Designing a minibinder against an actinomycete 8-oxo-dGTP diphosphatase

The target is an 8-oxo-dGTP diphosphatase from Actinomycetes, a kind of enzyme that breaks down an oxidized nucleotide before it can enter DNA.

Target sequence: MRTDLPRGAVAIITNSKGELLLHLRDDIPSIAWPGHWSVLGGGCDPGEHPRRAIVRELREEAGLTITRLEELCEVFDEHGSGQLITVYAANWDGDAALLPLSEGAKLSWVAPGQLDTLTIPPFIRTAIDRYLAARP

The site includes an exposed target loop from Asp26 to Ala32, the preceding Arg25, and a patch formed by Asp45, Pro46, Arg56 and Glu60. The binder has 64 residues in three helices.

Starting binder: SRRRRRYRAFLRELAQYRPLLSPEAIREIKRYYRKYGGEFLRGGWPRAVAFFRRRAEERRQQQQ

Structure prediction before any mutation:
Amino acid sequence: MRTDLPRGAVAIITNSKGELLLHLRDDIPSIAWPGHWSVLGGGCDPGEHPRRAIVRELREEAGLTITRLEELCEVFDEHGSGQLITVYAANWDGDAALLPLSEGAKLSWVAPGQLDTLTIPPFIRTAIDRYLAARP
Amino acid sequence: SRRRRRYRAFLRELAQYRPLLSPEAIREIKRYYRKYGGEFLRGGWPRAVAFFRRRAEERRQQQQ
């Protein structure tokens, strides 16, 4: 594994109903996976640990302060950002519609059975499938 | 802070392209930079500028 790859972090957030918190990425050409549904997260700043990055990104993107984050795995976004992504899991039972999001942002609870109706980056779908398979 | 220094550098870069951009395009570029940071500029400034110029032109035509 290359040690100099840019790093990122994402969080698979589920509620007590087993739904996944997903957001729709903007459809602009300068970002990875435009117009795809994904989990919250982002790139690490230089020298920033993935755990710190995901805490920061959740607060910045969705106004979420989540302290119980379990590290699940790493996935590589070869065809998008080029980042080695640390995947975290967390539980949150809040109402996604009440989060202080920027105008036009889409953030939704999605049942696992509805995932095939959404366009999701392959590396994210792999991470979600691993998470769901590992659940008791 | 490091994030503040990065934003100031972004603004200096944006200033080089300001003559090519409407006020609306400038607002959108700033909004997407705040949201996506360096990811937003992965494709480079010329691509970003061209896209937001075209979007602004399309919106102006839709209002006529």

All structures and outcomes here are computed by a model, and none has been tested experimentally. Each step makes substitutions in the current lead, the best binder so far, and is compared with it.

1. What does R2N+R3A+K35I+F51L do? Arg2 touches target Pro46, Arg3 and Lys35 pair with target Asp45, Glu60 and Asp26, and Phe51 covers target Ile28 and Pro29. Prediction: the variant is a much poorer predicted binder, with no reliable placement. Removing positive charges opposite acidic residues may contribute.

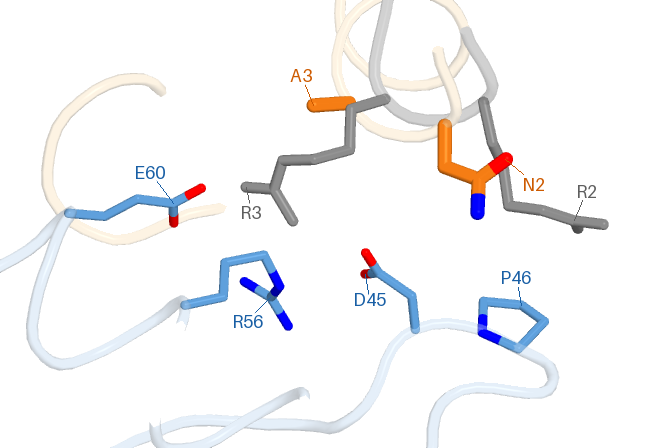
R3A and R2N, overlaid on the earlier pose near target Asp45, Pro46, Arg56 and Glu60, with old side chains gray, new ones orange and target residues blue. Throughout, dashed lines are the polar contacts of just the one model drawn; only those that persist from model to model count as bonds in the text.

2. How does F40L+R42L fare in the binder's loop? Phe40 rests on target Ile28, and Arg42 grazes target Ser30. Prediction: predicted affinity rises sharply, and this becomes the current lead. Leu40 keeps the Ile28 contact, Leu42 meets target Ala32, and binder residues 40, 42 and 43 gain backbone hydrogen bonds to target Ser30, although binder Tyr36 leaves Ile28. The leucines together probably let the two loops fit more closely.

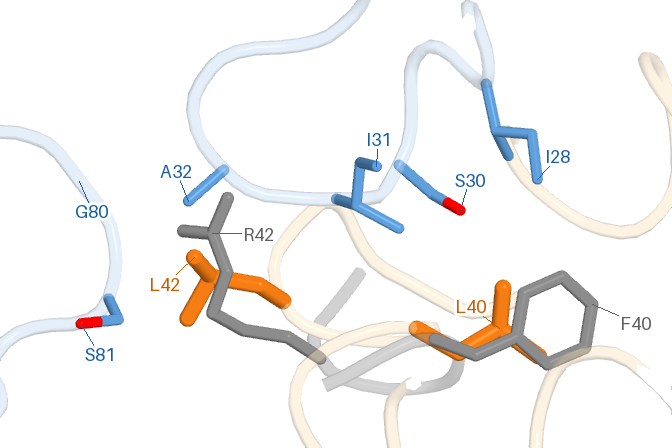
F40L and R42L beside target Ile28, Ser30, Ile31 and Ala32.

3. What about E39R+F52S? Glu39 forms a salt bridge with target Arg25 and contacts target Ile31 and Ala32, while Phe52 leans on target Ile28. Prediction: the pair is predicted to be severely damaging, and the pose becomes uncertain. Arginine facing Arg25 could repel, and serine offers little nonpolar surface.

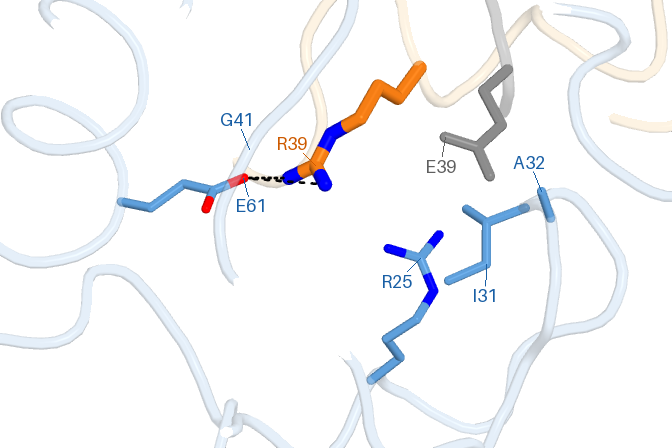
E39R near target Arg25, Ile31 and Ala32.

4. What happens with F51L alone, where the ring covers target Ile28 and Pro29? Prediction: it scores below the current lead. Leu51 touches target Pro29 and Ser30 but misses Ile28, and binder Leu42 and Gly43 lose their backbone bonds to Ser30. The ring seems to help hold the loops in register.

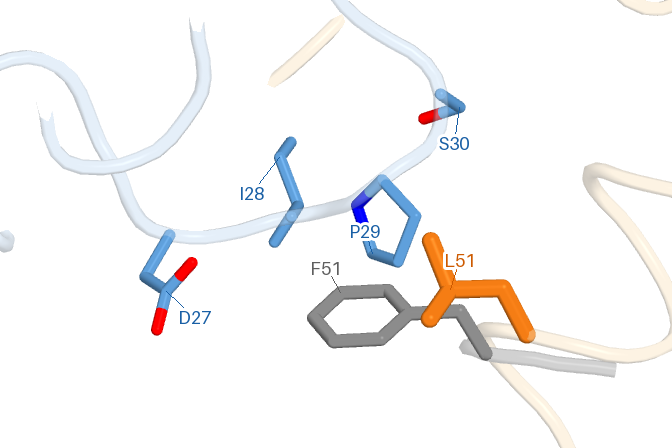
F51L beside target Ile28, Pro29 and Ser30.

5. Where does Y32R+Y36F+E39L+L41I take us? Tyr32 lies against target Asp26 and Ile28, Tyr36 hydrogen-bonds to Asp26, Glu39 pairs with target Arg25, and Leu41 brushes target Ser30. Prediction: it comes out far behind in the prediction, without a dependable pose. Losing the Tyr36 hydroxyl and the Glu39 charge is a plausible cause, but neither is isolated.

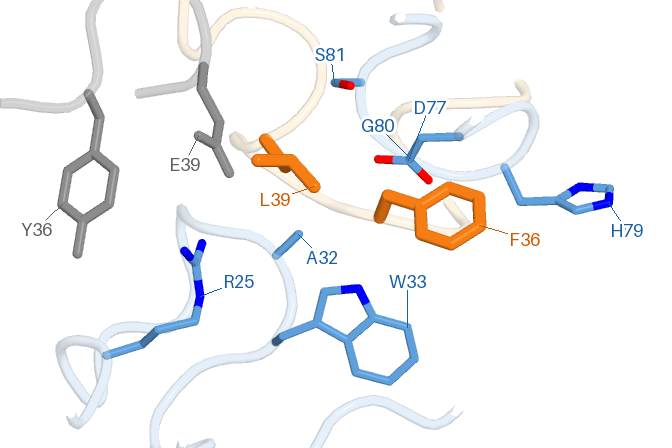
E39L and Y36F with target Arg25, Ala32, Gly80 and Ser81.

6. What follows from R47V, where arginine on the third helix rests on target Pro29? Prediction: it is a better predicted binder and is carried forward. Val47 touches both Pro29 and target Ser30. A compact nonpolar group may suit the proline ring better than a long, charged one.

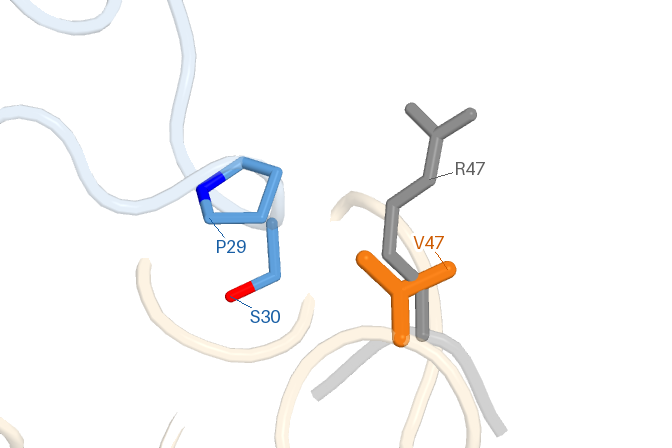
R47V beside target Pro29 and Ser30.

7. How does Y36F+G43S+A48Y+F51V compare? Tyr36 bonds to target Asp26, Gly43 bonds to target Ser30, Ala48 just reaches Ser30, and Phe51 covers target Ile28 and Pro29. Prediction: predicted affinity falls steeply, and the model cannot place the binder with confidence. The missing hydroxyl, the missing ring at 51 or crowding near Ser30 could each be responsible.

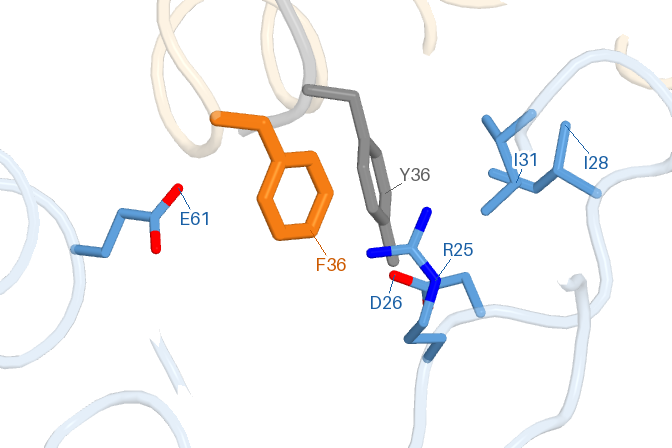
Y36F, overlaid on the earlier pose near target Asp26, Ile28 and Ile31.

8. And K35R+Y36D+G43Q+F51V? Lys35 and Tyr36 both hold target Asp26, Gly43 meets the backbone of target Ser30, and Phe51 lies on target Ile28 and Pro29. Prediction: this set scores far below the current lead, with no trustworthy pose. Among several possible causes, Asp36 would bring a negative charge up against Asp26.

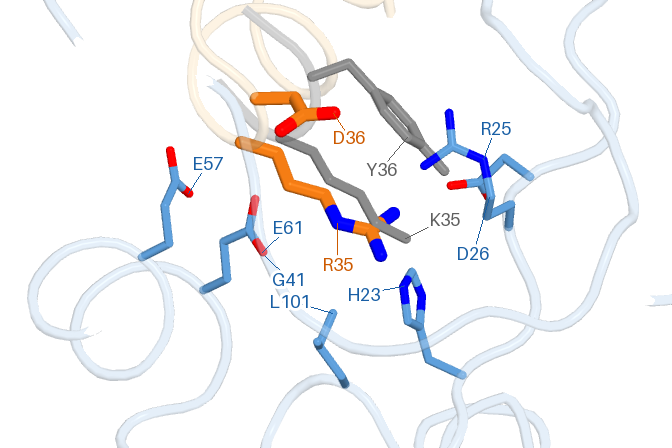
Y36D and K35R, overlaid on the earlier pose near target Arg25 and Asp26.

9. Does K30L matter, given that binder Lys30 has no steady contact with the target? Prediction: it comes out behind in the prediction. Leu30 has no lasting contact either, so the interface does not explain the result.

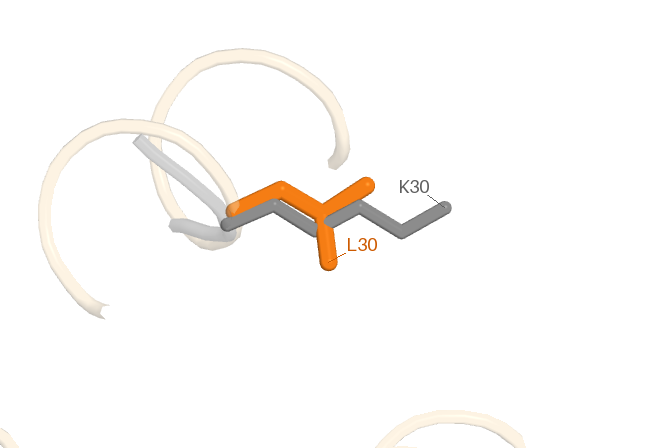
K30L, with no target residue close enough to draw.

10. What of R55V, on the third helix, where Arg55 also lacks a steady target contact? Prediction: it is predicted to be highly damaging, leaving the pose unresolved. Contacts offer no explanation, though valine is a weaker helix former and might disturb the binder's own fold.

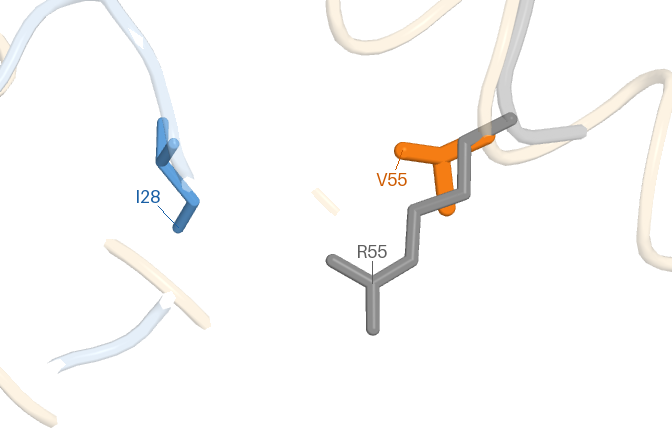
R55V, overlaid on the earlier pose with target Ile28.

11. What comes of R2I+R3K+K35Q+F51Q? Arg2 contacts target Pro46, Arg3 and Lys35 pair with target Glu60 and Asp26, and Phe51 covers target Ile28 and Pro29. Prediction: the result is a far poorer predicted binder. Ile2 only skims target Asp45, Lys3 touches Glu60 without a salt bridge, and Gln35 turns to target Ser102. Gln51 keeps the ring's partners and bonds to target Ser30, but binder Leu42 and Gly43 lose their bonds there. The new hydrogen bonds apparently cannot replace what is lost.

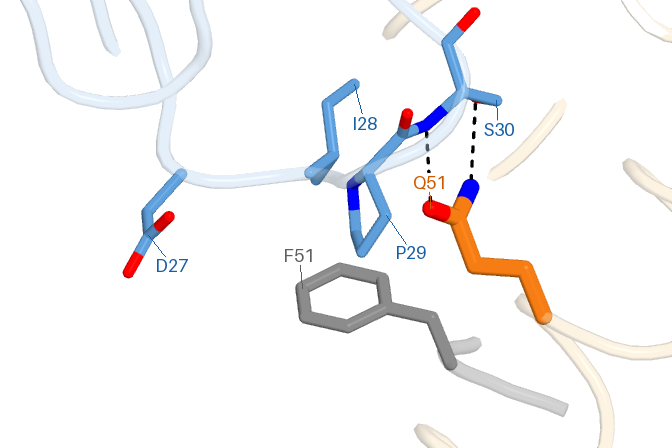
F51Q beside target Ile28, Pro29 and Ser30.

12. How does P19D+K30L+Y32A+A48V turn out? Pro19 and Lys30 make no steady target contact, Tyr32 lies against target Asp26 and Ile28, and Ala48 grazes target Ser30. Prediction: predicted affinity rises, and all four substitutions enter the current lead. Binder Ala32 only brushes Ile28, Val48 still grazes Ser30, Asp19 and Leu30 stay clear, and Leu42 loses its backbone bond. These contacts do not explain the gain. Since K30L alone scored lower, the benefit presumably comes from the others or from the combination.

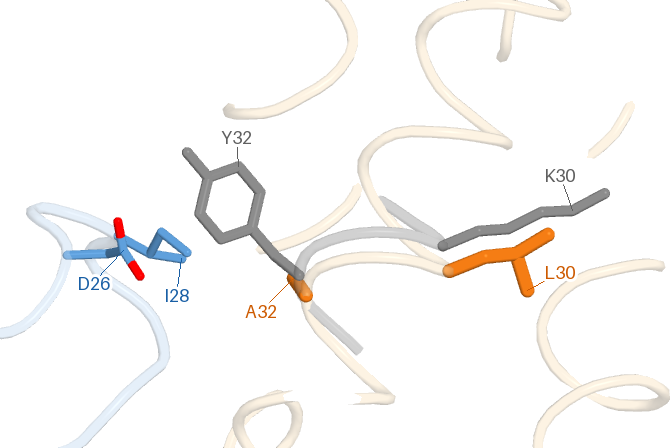
Y32A and K30L, with target Asp26 and Ile28.

13. What if V47R restores arginine where valine touches target Pro29 and Ser30? Prediction: it scores below the current lead. Arg47 reaches the same residues, which suggests that the preference for valine seen in step 6 concerns the side chain's character more than which residues it reaches.

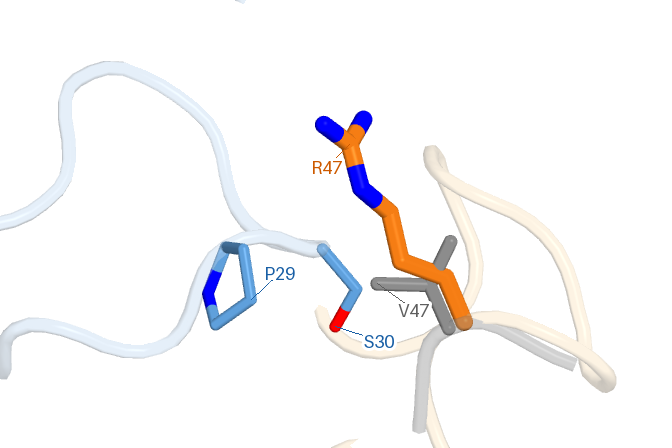
V47R beside target Pro29 and Ser30.

14. What is the effect of R3Y+K35H+Y36F+L42Q? Arg3 pairs with target Asp45 and Glu60, Lys35 and Tyr36 hold target Asp26, and Leu42 rests on target Ala32. Prediction: the variant falls far behind in the prediction and has no settled pose. Taking away the partners of these acidic residues all at once is a likely reason.

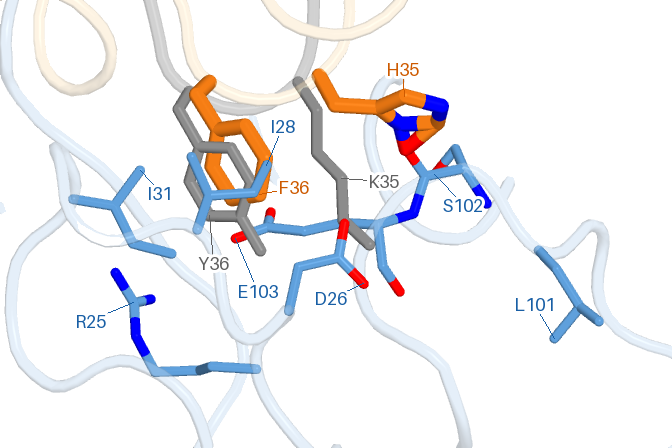
Y36F and K35H near target Arg25, Asp26, Ile28 and Ile31.

15. What does R2K+L40S+L42Q+G43F bring? Arg2 touches target Pro46, Leu40 and Gly43 bond through their backbones to target Ser30, and Leu42 meets target Ala32. Prediction: predicted affinity drops greatly, and the placement is unreliable. Polar replacements for the leucines, or bulk in place of glycine, may spoil the loop's fit.

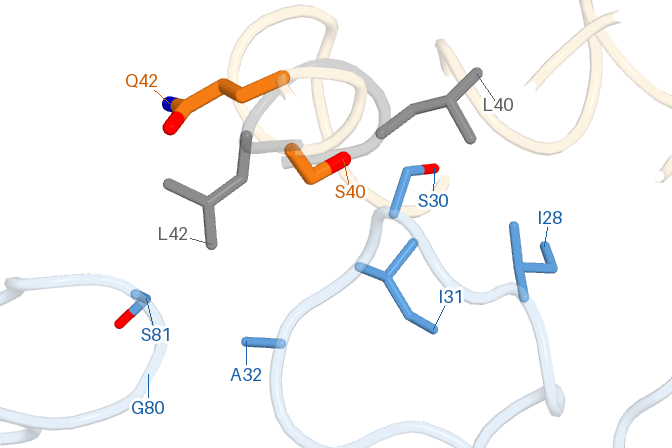
L42Q and L40S near target Ile28, Ser30 and Ala32.

16. How about K35R+F52H, where Lys35 pairs with target Asp26 and Phe52 leans on target Ile28? Prediction: it is a much poorer predicted binder. Arg35 keeps the salt bridge and adds a hydrogen bond to target His23, while His52 hardly reaches Ile28. Lost nonpolar packing is the more visible suspect, though neither substitution is tested alone.

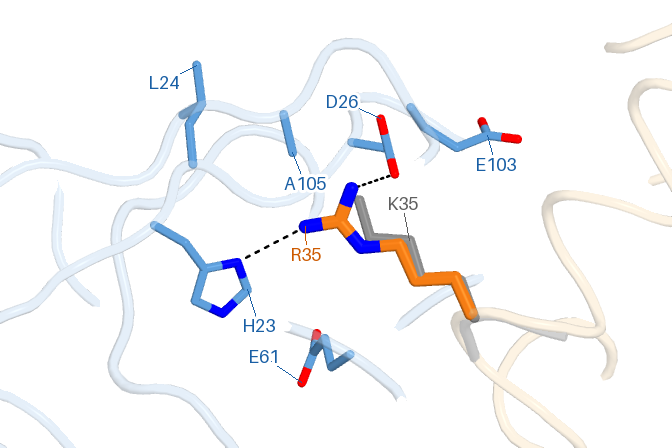
K35R near target His23 and Asp26.

17. Where does R2K+Y36A+E39R+L40H land? Arg2 touches target Pro46, while Tyr36, Glu39 and Leu40 engage target Asp26, Arg25 and Ser30, respectively. Prediction: it scores far below the current lead, and its position on the target is unclear. Removing the tyrosine ring and reversing the charge opposite Arg25 could both contribute.

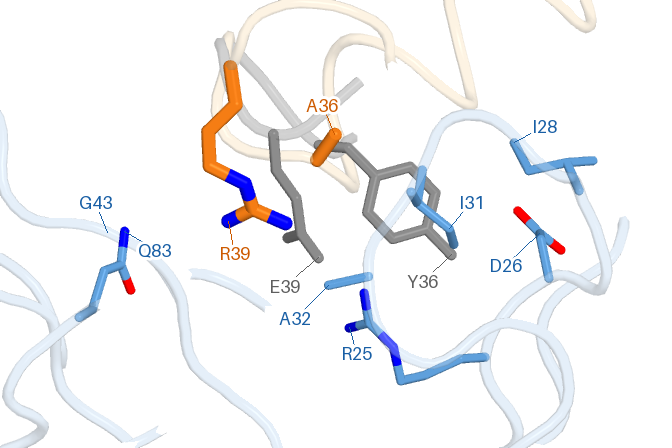
E39R and Y36A near target Arg25, Asp26 and Ile31.

18. What does R2V+R6Y+E39W+L42M change? Arg2 and Arg6 touch target Pro46, Arg6 and Glu39 pair with target Asp45 and Arg25, and Leu42 meets target Ala32. Prediction: the set is predicted to be very damaging, with no convincing pose. Uncharged rings cannot form the salt bridges they displace, which may account for part of the loss.

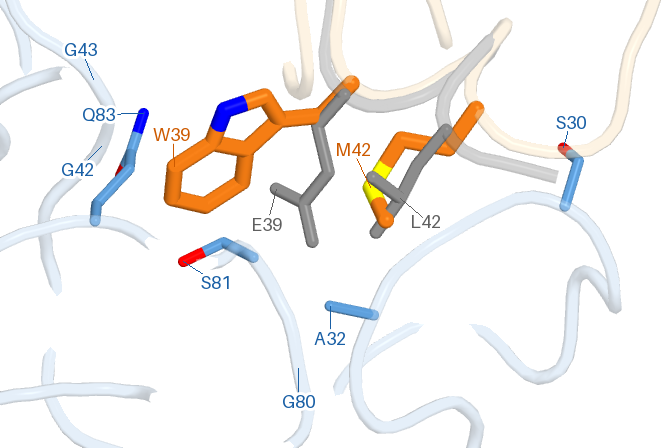
E39W and L42M near target Ser30, Ala32, Gly80 and Ser81.

19. What does Y36E do alone? Tyr36 hydrogen-bonds to the side chain and backbone of target Asp26 and packs against it and target Ile31. Prediction: predicted affinity falls sharply, and no firm pose emerges. Glutamate lacks both the ring and the hydroxyl donor, and it probably repels Asp26.

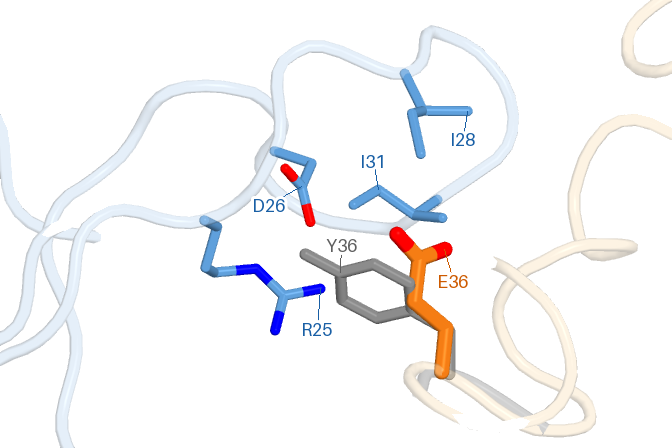
Y36E, overlaid on the earlier pose near target Arg25, Asp26, Ile28 and Ile31.

The best design is the one from step 12, carrying P19D+K30L+Y32A+F40L+R42L+R47V+A48V. It is a far better predicted binder than the start, and its interface is modelled with confidence.

Final binder: SRRRRRYRAFLRELAQYRDLLSPEAIREILRAYRKYGGELLLGGWPVVVAFFRRRAEERRQQQQ

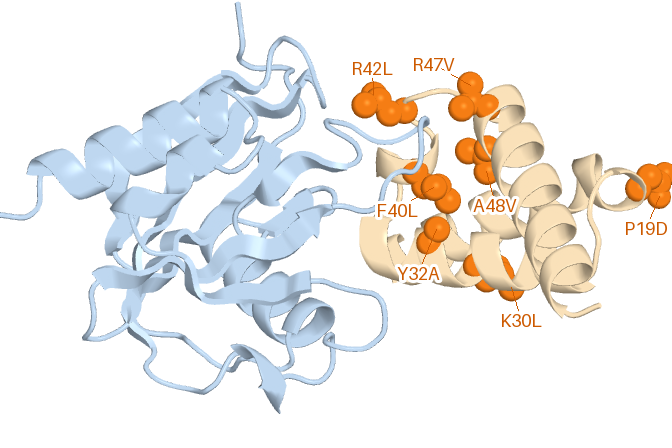
The final complex, with the target pale blue, the binder pale orange and side chains that differ from the start as orange spheres.

What does this target want from a binder? The predictions favor a close nonpolar fit around its Ile28 to Ala32 stretch: phenylalanine at binder position 51, valine over arginine at 47, and probably phenylalanine at 52. They also favor the leucine pair at 40 and 42, in a binder loop where Leu40 and Gly43 make backbone hydrogen bonds to target Ser30.

Around that patch, the predictions favor matched polar partners: binder Tyr36 and Lys35 for target Asp26, binder Glu39 for target Arg25, and binder Arg2, Arg3 and Arg6 for the target's Asp45, Pro46 and Glu60. Only Tyr36 among these is changed alone, so the evidence for the rest is less direct. The predictions argue against an acid at binder position 36, a smaller side chain at 51, valine in place of Arg55 even though it has no steady target contact, and removing several salt bridges together.